Side-chain substitutions in a minibinder against citrate lyase acyl carrier protein

The target is the citrate lyase acyl carrier protein of Oenococcus oeni.

Target sequence: MEIKKTALAGTTESSDIQITLSKGNDGIDVDLTSDVKKQFGDQIVKVITDTLNKFQITNAKVRAVDKGALDCVIKARTITAASRALNQEDQINWEVL

Starting binder sequence: SREEKREKLKKKFRKLMKEDKEKYERIKENRGEEYPEVLKILEKGLEDKDRIIERLLEDIFKN

A model of the two together, with the target as the first chain:
Amino acid sequence: MEIKKTALAGTTESSDIQITLSKGNDGIDVDLTSDVKKQFGDQIVKVITDTLNKFQITNAKVRAVDKGALDCVIKARTITAASRALNQEDQINWEVL
Amino acid sequence: SREEKREKLKKKFRKLMKEDKEKYERIKENRGEEYPEVLKILEKGLEDKDRIIERLLEDIFKN
Repeated sequence: MEIKKTALAGTTESSDIQITLSKGNDGIDVDLTSDVKKQFGDQIVKVITDTLNKFQITNAKVRAVDKGALDCVIKARTITAASRALNQEDQINWEVL
Repeated sequence: SREEKREKLKKKFRKLMKEDKEKYERIKENRGEEYPEVLKILEKGLEDKDRIIERLLEDIFKN
């Protein structure tokens, strides 16, 4: 599936993650800022990437600003951003959670 | 209905946050002394779970 527009979900508040998705042409490229990047950065990127792959998104630029979000929050914000970027907000499959 | 979908998703988020709490407890038991600042950050998310769930739902179901 192809990203139609740049889309954002989430905030930079405590315990949240802000995810911006935009068009990409060379796989999924995640630019992560995180309060826990050293300890959990690879896991955060994996959660984002795995979630996007379930939407069959294989090319995207991702800007993620994490303020200590739990995995389920990361998934929820990624799903929301992806659905917006695909113009599919009315068709969200929350089974990917 | 929209309200039924919202309530179903709210229950799912509560279940997932409980599972994330269990992962947090495992990290605390196994590696707690290695990452004291990280554990404080994750603990705040667990304390704020209801606020976080409502903010997720508000964004998802905002028109």

All structures and binding effects described here are predicted by computation, and none has been measured.

The first mutant carries R51Q, in the binder's second helix, and is predicted to leave binding about the same. R51 forms a salt bridge with target E13, whereas the shorter, neutral glutamine finds no lasting partner. Nearby, binder R55 moves its own salt bridge from target E13 to D16. The charge pairs along this stretch appear adaptable, and the starting sequence remains the working design.

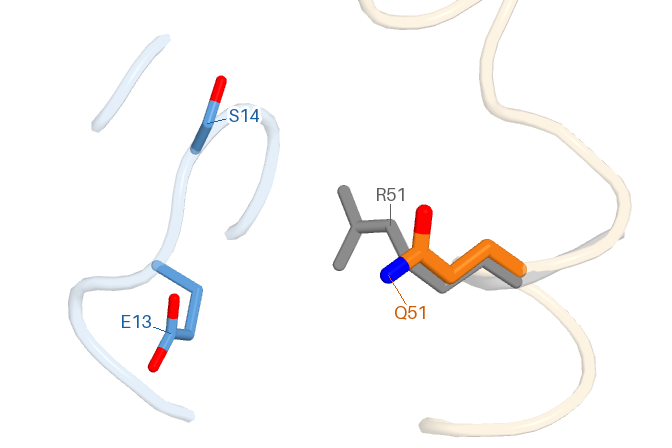
R51Q is shown beside target E13 and S14, with the old side chain in gray, the new one in orange and the target residues in blue. Dashes in these pictures mark polar contacts in a single prediction; only those that persist from model to model count as bonds in the text.

K62L, in the binder's C-terminal tail, also has little predicted effect on binding. The lysine lies close to the like charge of target R84, and leucine removes that pairing while only grazing the arginine. A lysine near the chain end may be mobile enough that the repulsion costs little in the first place. The mutation is not kept.

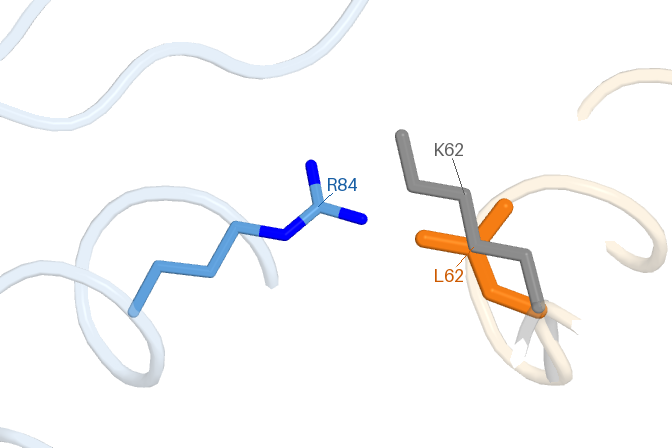
K62L is shown with target R84.

I60T, near the end of the second helix, is predicted to weaken binding. Both side chains rest against target W94, but threonine is smaller and brings a hydroxyl group to the aromatic ring, probably making a poorer hydrophobic partner. Elsewhere, binder D20 loses its hydrogen bond to the backbone of target D71, and binder L56 parts from target V73. The working design retains I60.

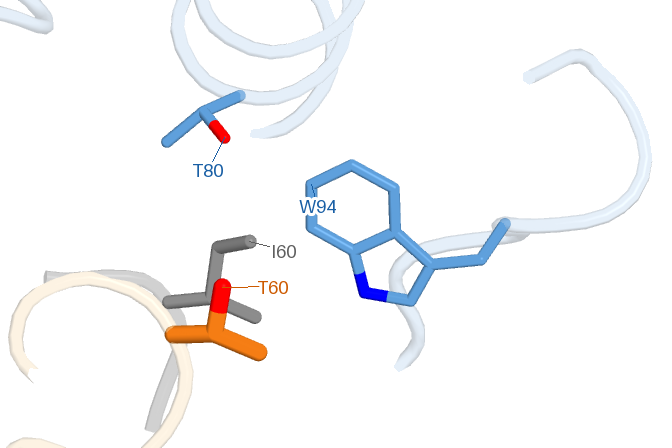
I60T is shown with target T80 and W94.

With L42M, in the second helix, predicted binding is essentially unchanged. Leucine lies against target F40, while the more flexible methionine reaches target L70. One hydrophobic contact thus replaces another, which may explain the even result, and the leucine stays.

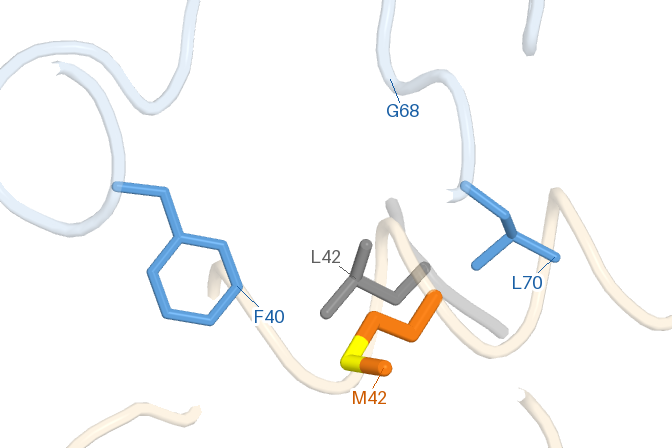
L42M is shown among target F40, G68 and L70.

The mutation I60M is predicted to weaken binding. Methionine keeps the contact with target W94 and adds target A76, so the local contacts do not explain the loss. Taken with the threonine result, it suggests that this site prefers a side chain that is both branched and fully nonpolar. An indirect effect is also possible, since both mutants lose the hydrogen bond from binder D20 to the backbone of target D71. Isoleucine is again retained.

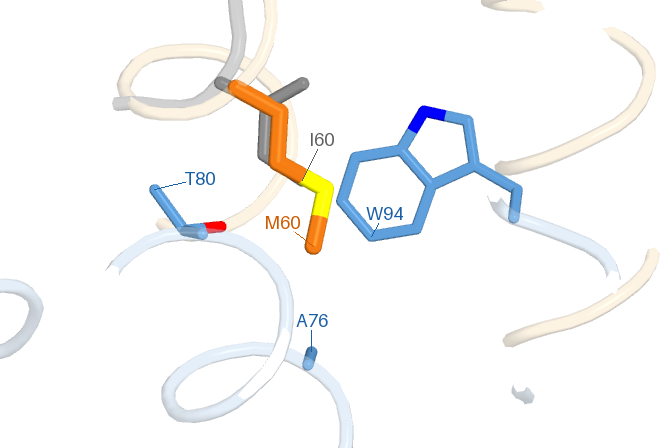
I60M is shown with target A76, T80 and W94.

I41N, in the second helix, makes no appreciable difference to predicted binding. Isoleucine touches target V36, whereas the polar asparagine sits against G68 in a target loop. The hydrophobic contact at this position therefore seems dispensable, although a new salt bridge between binder K12 and target E95 could be offsetting its loss. The mutant is set aside.

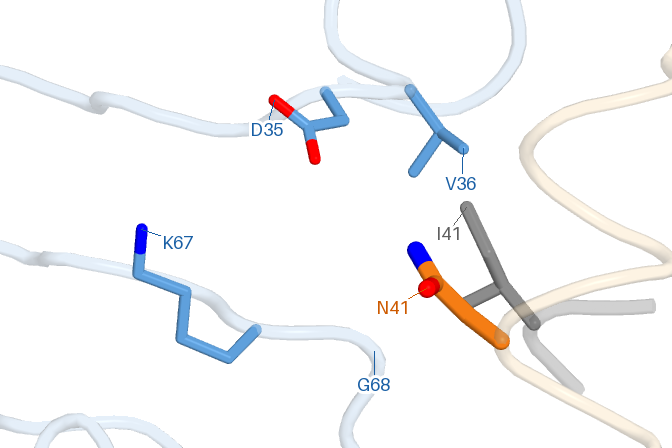
I41N is shown near target D35, V36, K67 and G68.

In the first helix, L9I is predicted to be neutral for binding. Leucine and isoleucine have the same size and similar hydrophobicity, and each meets target W94. The placement of the branch apparently matters little here, and the working design keeps L9.

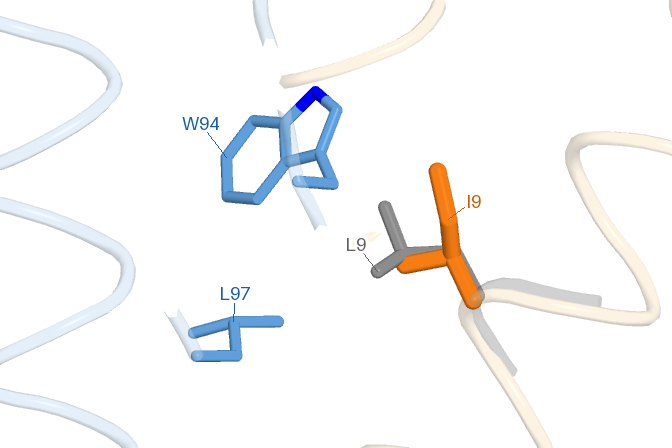
L9I is shown with target W94 and L97.

The next mutant combines I52T, R55D and L56V in the second helix and is predicted to weaken binding. In the working design, I52 touches target S15, R55 pairs with target E13, and L56 lies against target V73, A76 and R77. None of the replacements holds a stable contact, and the binder adopts a different pose. Shortening two hydrophobic side chains and reversing a charge near an acidic target residue could each contribute, but their effects cannot be separated. All three mutations are discarded.

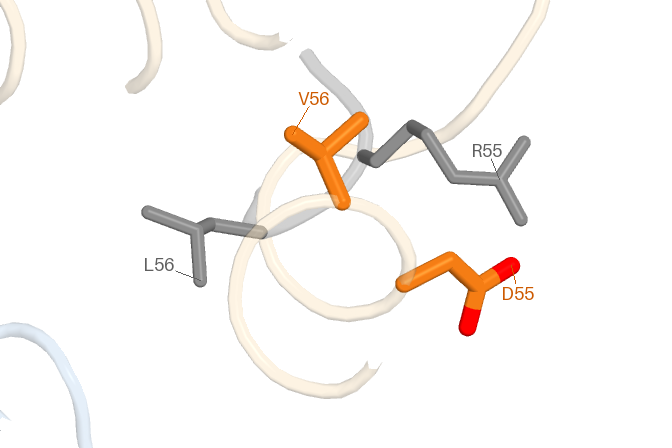
L56V and R55D are shown with the old binder superimposed on the new pose, with no target residue near enough to be drawn.

K23N, in the first helix, is predicted to strengthen binding. The lysine forms a salt bridge with target D71, while asparagine has no persistent contact with the target, and binder M17 now reaches target L70. The contacts offer only a partial explanation. An exposed salt bridge often yields little once the cost of stripping water from its charges is paid, and removing this one may let the helix settle better against L70. This mutant becomes the working design.

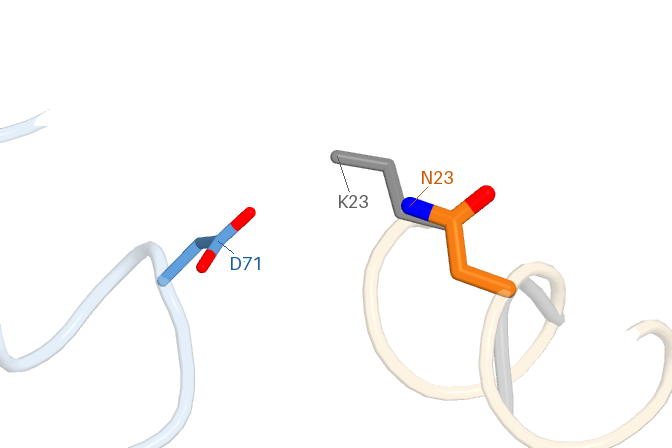
K23N is shown with target D71.

Adding M17F, Y35T and R51W together leaves predicted binding about level with the new working design. In the first helix, F17 keeps methionine's contacts with target L70 and C72 and extends to V73. In the loop between the binder's helices, T35 touches target Q39 as tyrosine does, while W51 gives up arginine's marginal contact with target E13 and S14. The mutations may each be neutral or may cancel one another, and the combination is not adopted.

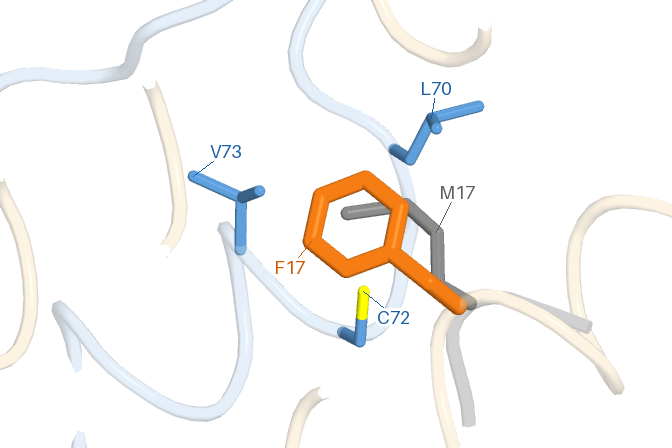
M17F is shown against target L70, C72 and V73.

Y35W, in that connecting loop, is predicted to strengthen binding slightly. Tyrosine touches target Q39, and the larger tryptophan spans both Q39 and F40. Its broad ring system plausibly covers more of the nonpolar surface offered by the target phenylalanine. Y35W joins K23N in the working design.

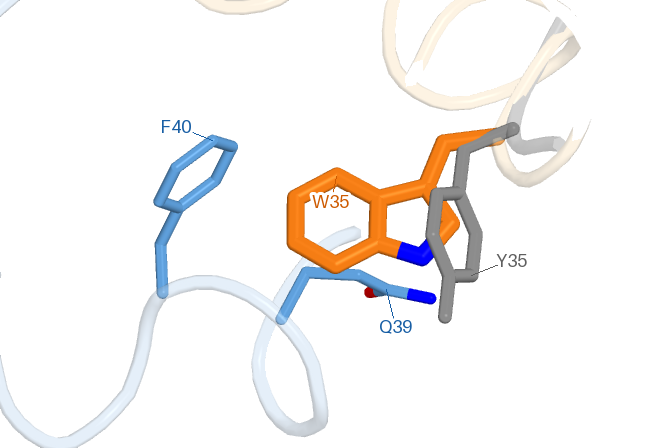
Y35W is shown with target Q39 and F40.

A mutant carrying M17F in the first helix with V38A and L56I in the second is predicted to strengthen binding. F17 again adds target V73 to its contacts with L70 and C72. A38 stays against target V36 and Q39 but no longer reaches F40, and I56 keeps target V73 and A76 while releasing R77. Since two of the positions lose contacts, the benefit may lie in how the helices fit the surface overall, and this mutant alone cannot assign it to any one mutation. All three enter the working design.

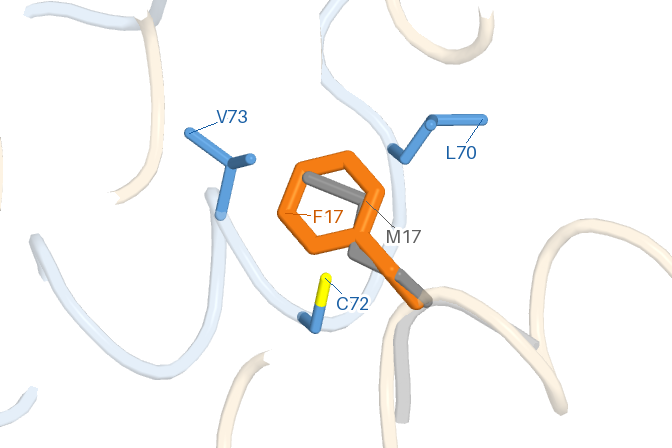
M17F is shown with target L70, C72 and V73.

F17V is predicted to have little effect on binding. The small valine only brushes target L70 and C72 and does not reach V73, all of which the phenylalanine contacts. Binder F13 now meets target C72, and binder K12 gains polar contacts with target E95 and L97, which may compensate. A large ring at position 17 appears unnecessary, though F17 stays in the working design.

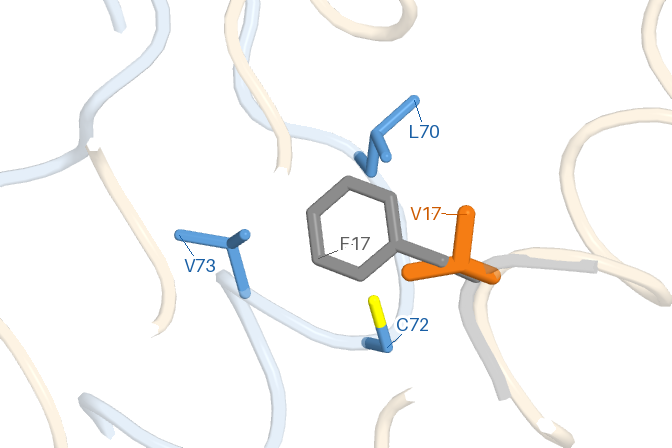
F17V is shown beside target L70, C72 and V73.

The combination of K12E, K44L and G45T neither strengthens nor weakens predicted binding appreciably. In the first helix, E12 retains only a trace of lysine's contact with target L97. In the second, L44 loses target S14 and just skims S15. Where glycine bonds to target S15 through its backbone, T45 hydrogen-bonds to S15 and to the backbone of target G68, and also lies against L70. There seems to be room for a small polar side chain at position 45, with any gain perhaps offset at the other two sites. The working design is unchanged.

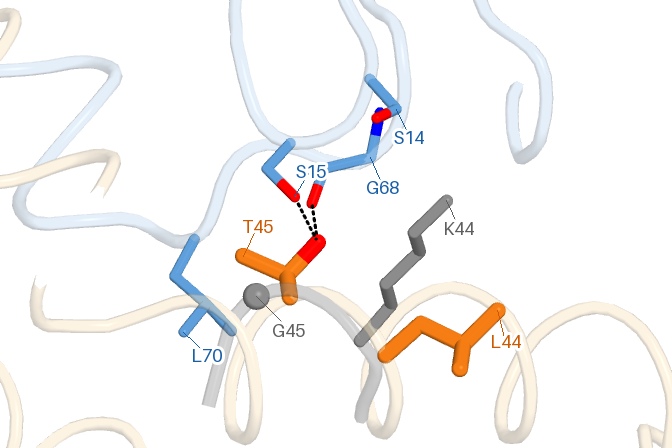
G45T and K44L are shown with target S14, S15, G68 and L70.

Together, F13M, D20M and G45Y are predicted to weaken binding greatly. M13 keeps target L97 but trades A76 for C72. D20, also in the first helix, accepts hydrogen bonds from the backbone of target D71 and C72, and these disappear with methionine, although it still touches L70 and D71. Y45 replaces glycine's backbone hydrogen bond with a bulky ring against target S15, A69, L70 and V73. Lost hydrogen bonds and crowding at position 45 are both plausible causes, but neither is isolated here. The mutant is dropped.

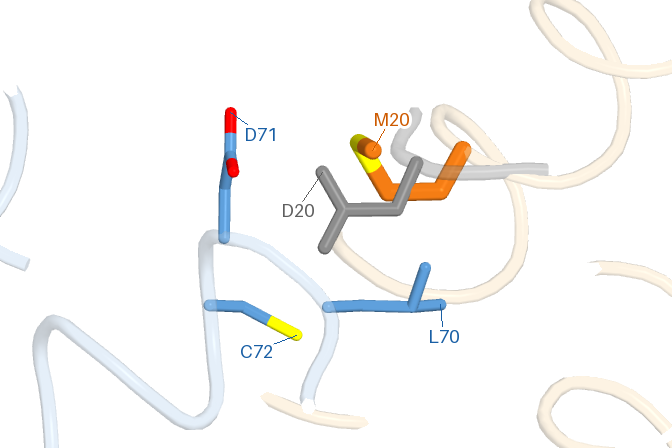
D20M is shown with target L70, D71 and C72.

The reversion F17M leaves predicted binding much as it is. Methionine holds target L70 and C72 and gives up V73. Phenylalanine, valine and methionine thus perform alike in this background, which suggests that the earlier gain from M17F, V38A and L56I owes more to one or both of the latter two. F17 is retained.

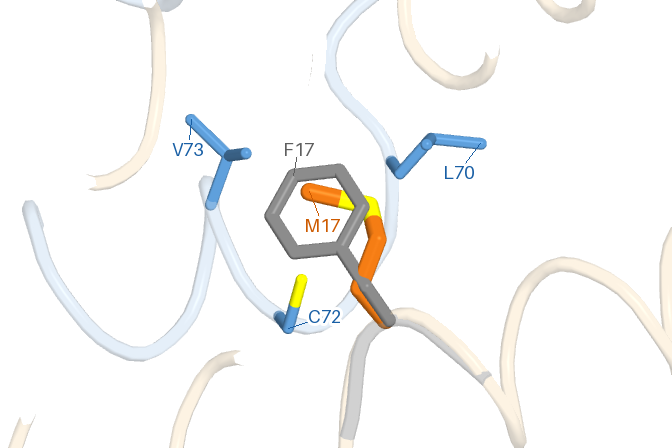
F17M is shown against target L70, C72 and V73.

D20K is predicted to weaken binding. Aspartate sits near the like charge of target D71, so charge alone would seem to favor lysine. Yet K20 forms no salt bridge there, touches only target L70, and loses the hydrogen bonds to the backbone of D71 and C72. A short carboxylate suits the exposed backbone amides at the start of a helix, where these target residues lie, and that benefit probably outweighs the repulsion. The mutant containing D20M fits the same reading, and D20 stays.

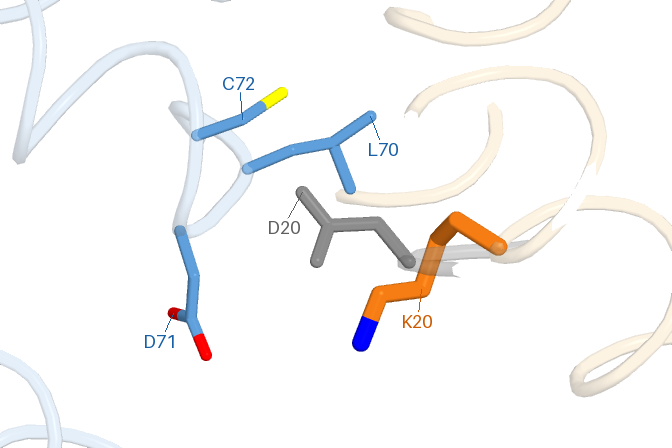
D20K is shown beside target L70, D71 and C72.

Reversing the loop mutation with W35Y is predicted to weaken binding. Tyrosine maintains the contact with target Q39 but loses F40. The exchange has now been made in both directions and in different backgrounds, and each comparison favors tryptophan, supporting the inference that its reach to F40 is useful. The working design keeps W35.

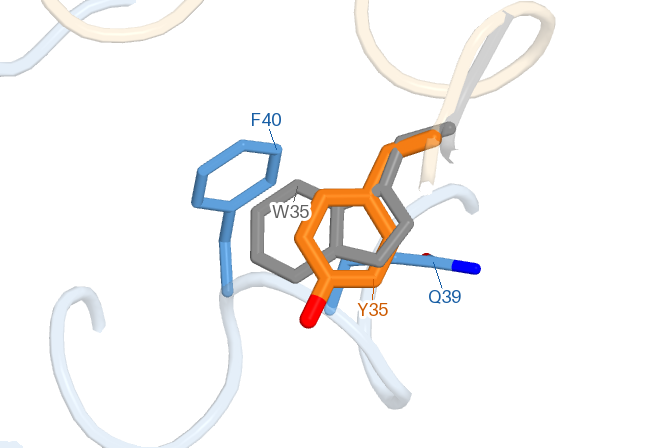
W35Y is shown with target Q39 and F40.

When W35Y is combined with A38P and I56L, binding is predicted to weaken slightly. Y35 again loses target F40, but P38 reaches that residue while keeping V36 and Q39, and binder L39 also comes against it. L56 regains target R77 alongside V73 and A76. The loss is milder than with W35Y alone, possibly because other residues now cover F40, although the roles of A38P and I56L cannot be told apart. These mutations are not carried forward.

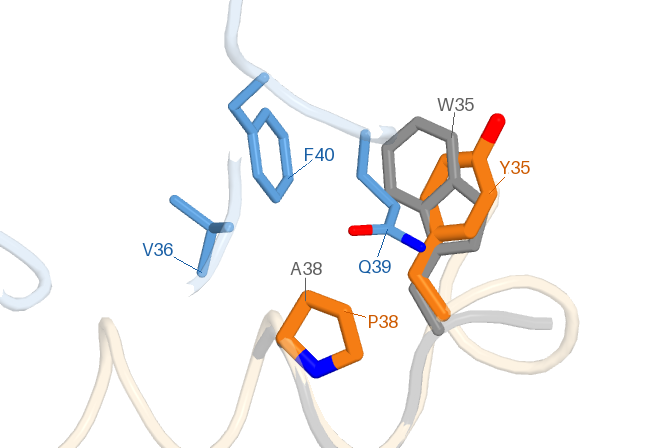
A38P and W35Y are shown with target V36, Q39 and F40.

The best design overall is therefore the working design carrying M17F, K23N, Y35W, V38A and L56I. It is predicted to bind far more strongly than the starting design, and its interface is modelled with confidence.

Final binder sequence: SREEKREKLKKKFRKLFKEDKENYERIKENRGEEWPEALKILEKGLEDKDRIIERILEDIFKN

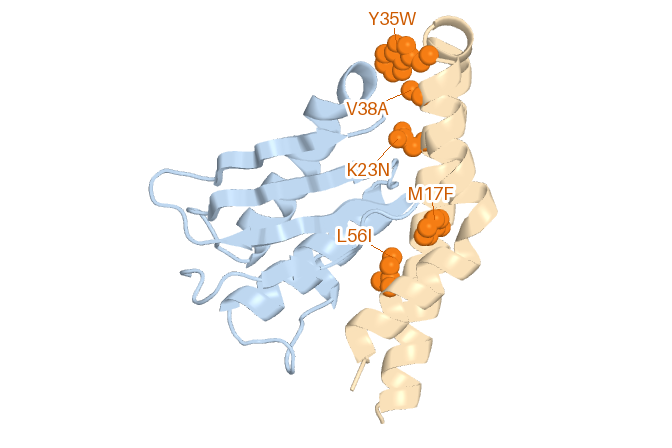
The whole final complex is shown with the target in pale blue, the binder in pale orange and the side chains that differ from the start as orange spheres.

The predictions favor a binder that lays nonpolar side chains over the target's L70, C72, V73, A76, W94 and L97, a role filled by binder L9, F13, L16, F17, L42, L46, I56 and I60. Position 60 is selective, with isoleucine preferred to both threonine and methionine beside target W94. Position 56 is served by isoleucine or leucine, while positions 9, 17 and 42 accept the other hydrophobic residues tried. Over target Q39 and F40, tryptophan is favored above tyrosine at binder position 35. Alanine at 38 and isoleucine at 56 belong to a favorable combination, though their separate merits are unresolved.

Among the polar contacts, the predictions most clearly favor aspartate at binder position 20, hydrogen-bonded to the backbone of target D71 and C72. At position 23 they prefer neutral asparagine to lysine, so neither site rewards a positive charge aimed at target D71. Binder R55 pairs with target E13, and binder D59 with target R77 and R84, but neither has been mutated alone, and the charges at binder positions 51 and 62 appear dispensable. The computed results argue against replacing D20, W35 or I60. With less certainty, because the mutations come in groups, they also argue for keeping position 45 small, as glycine or threonine, and against shrinking positions 52 and 56 while making position 55 acidic.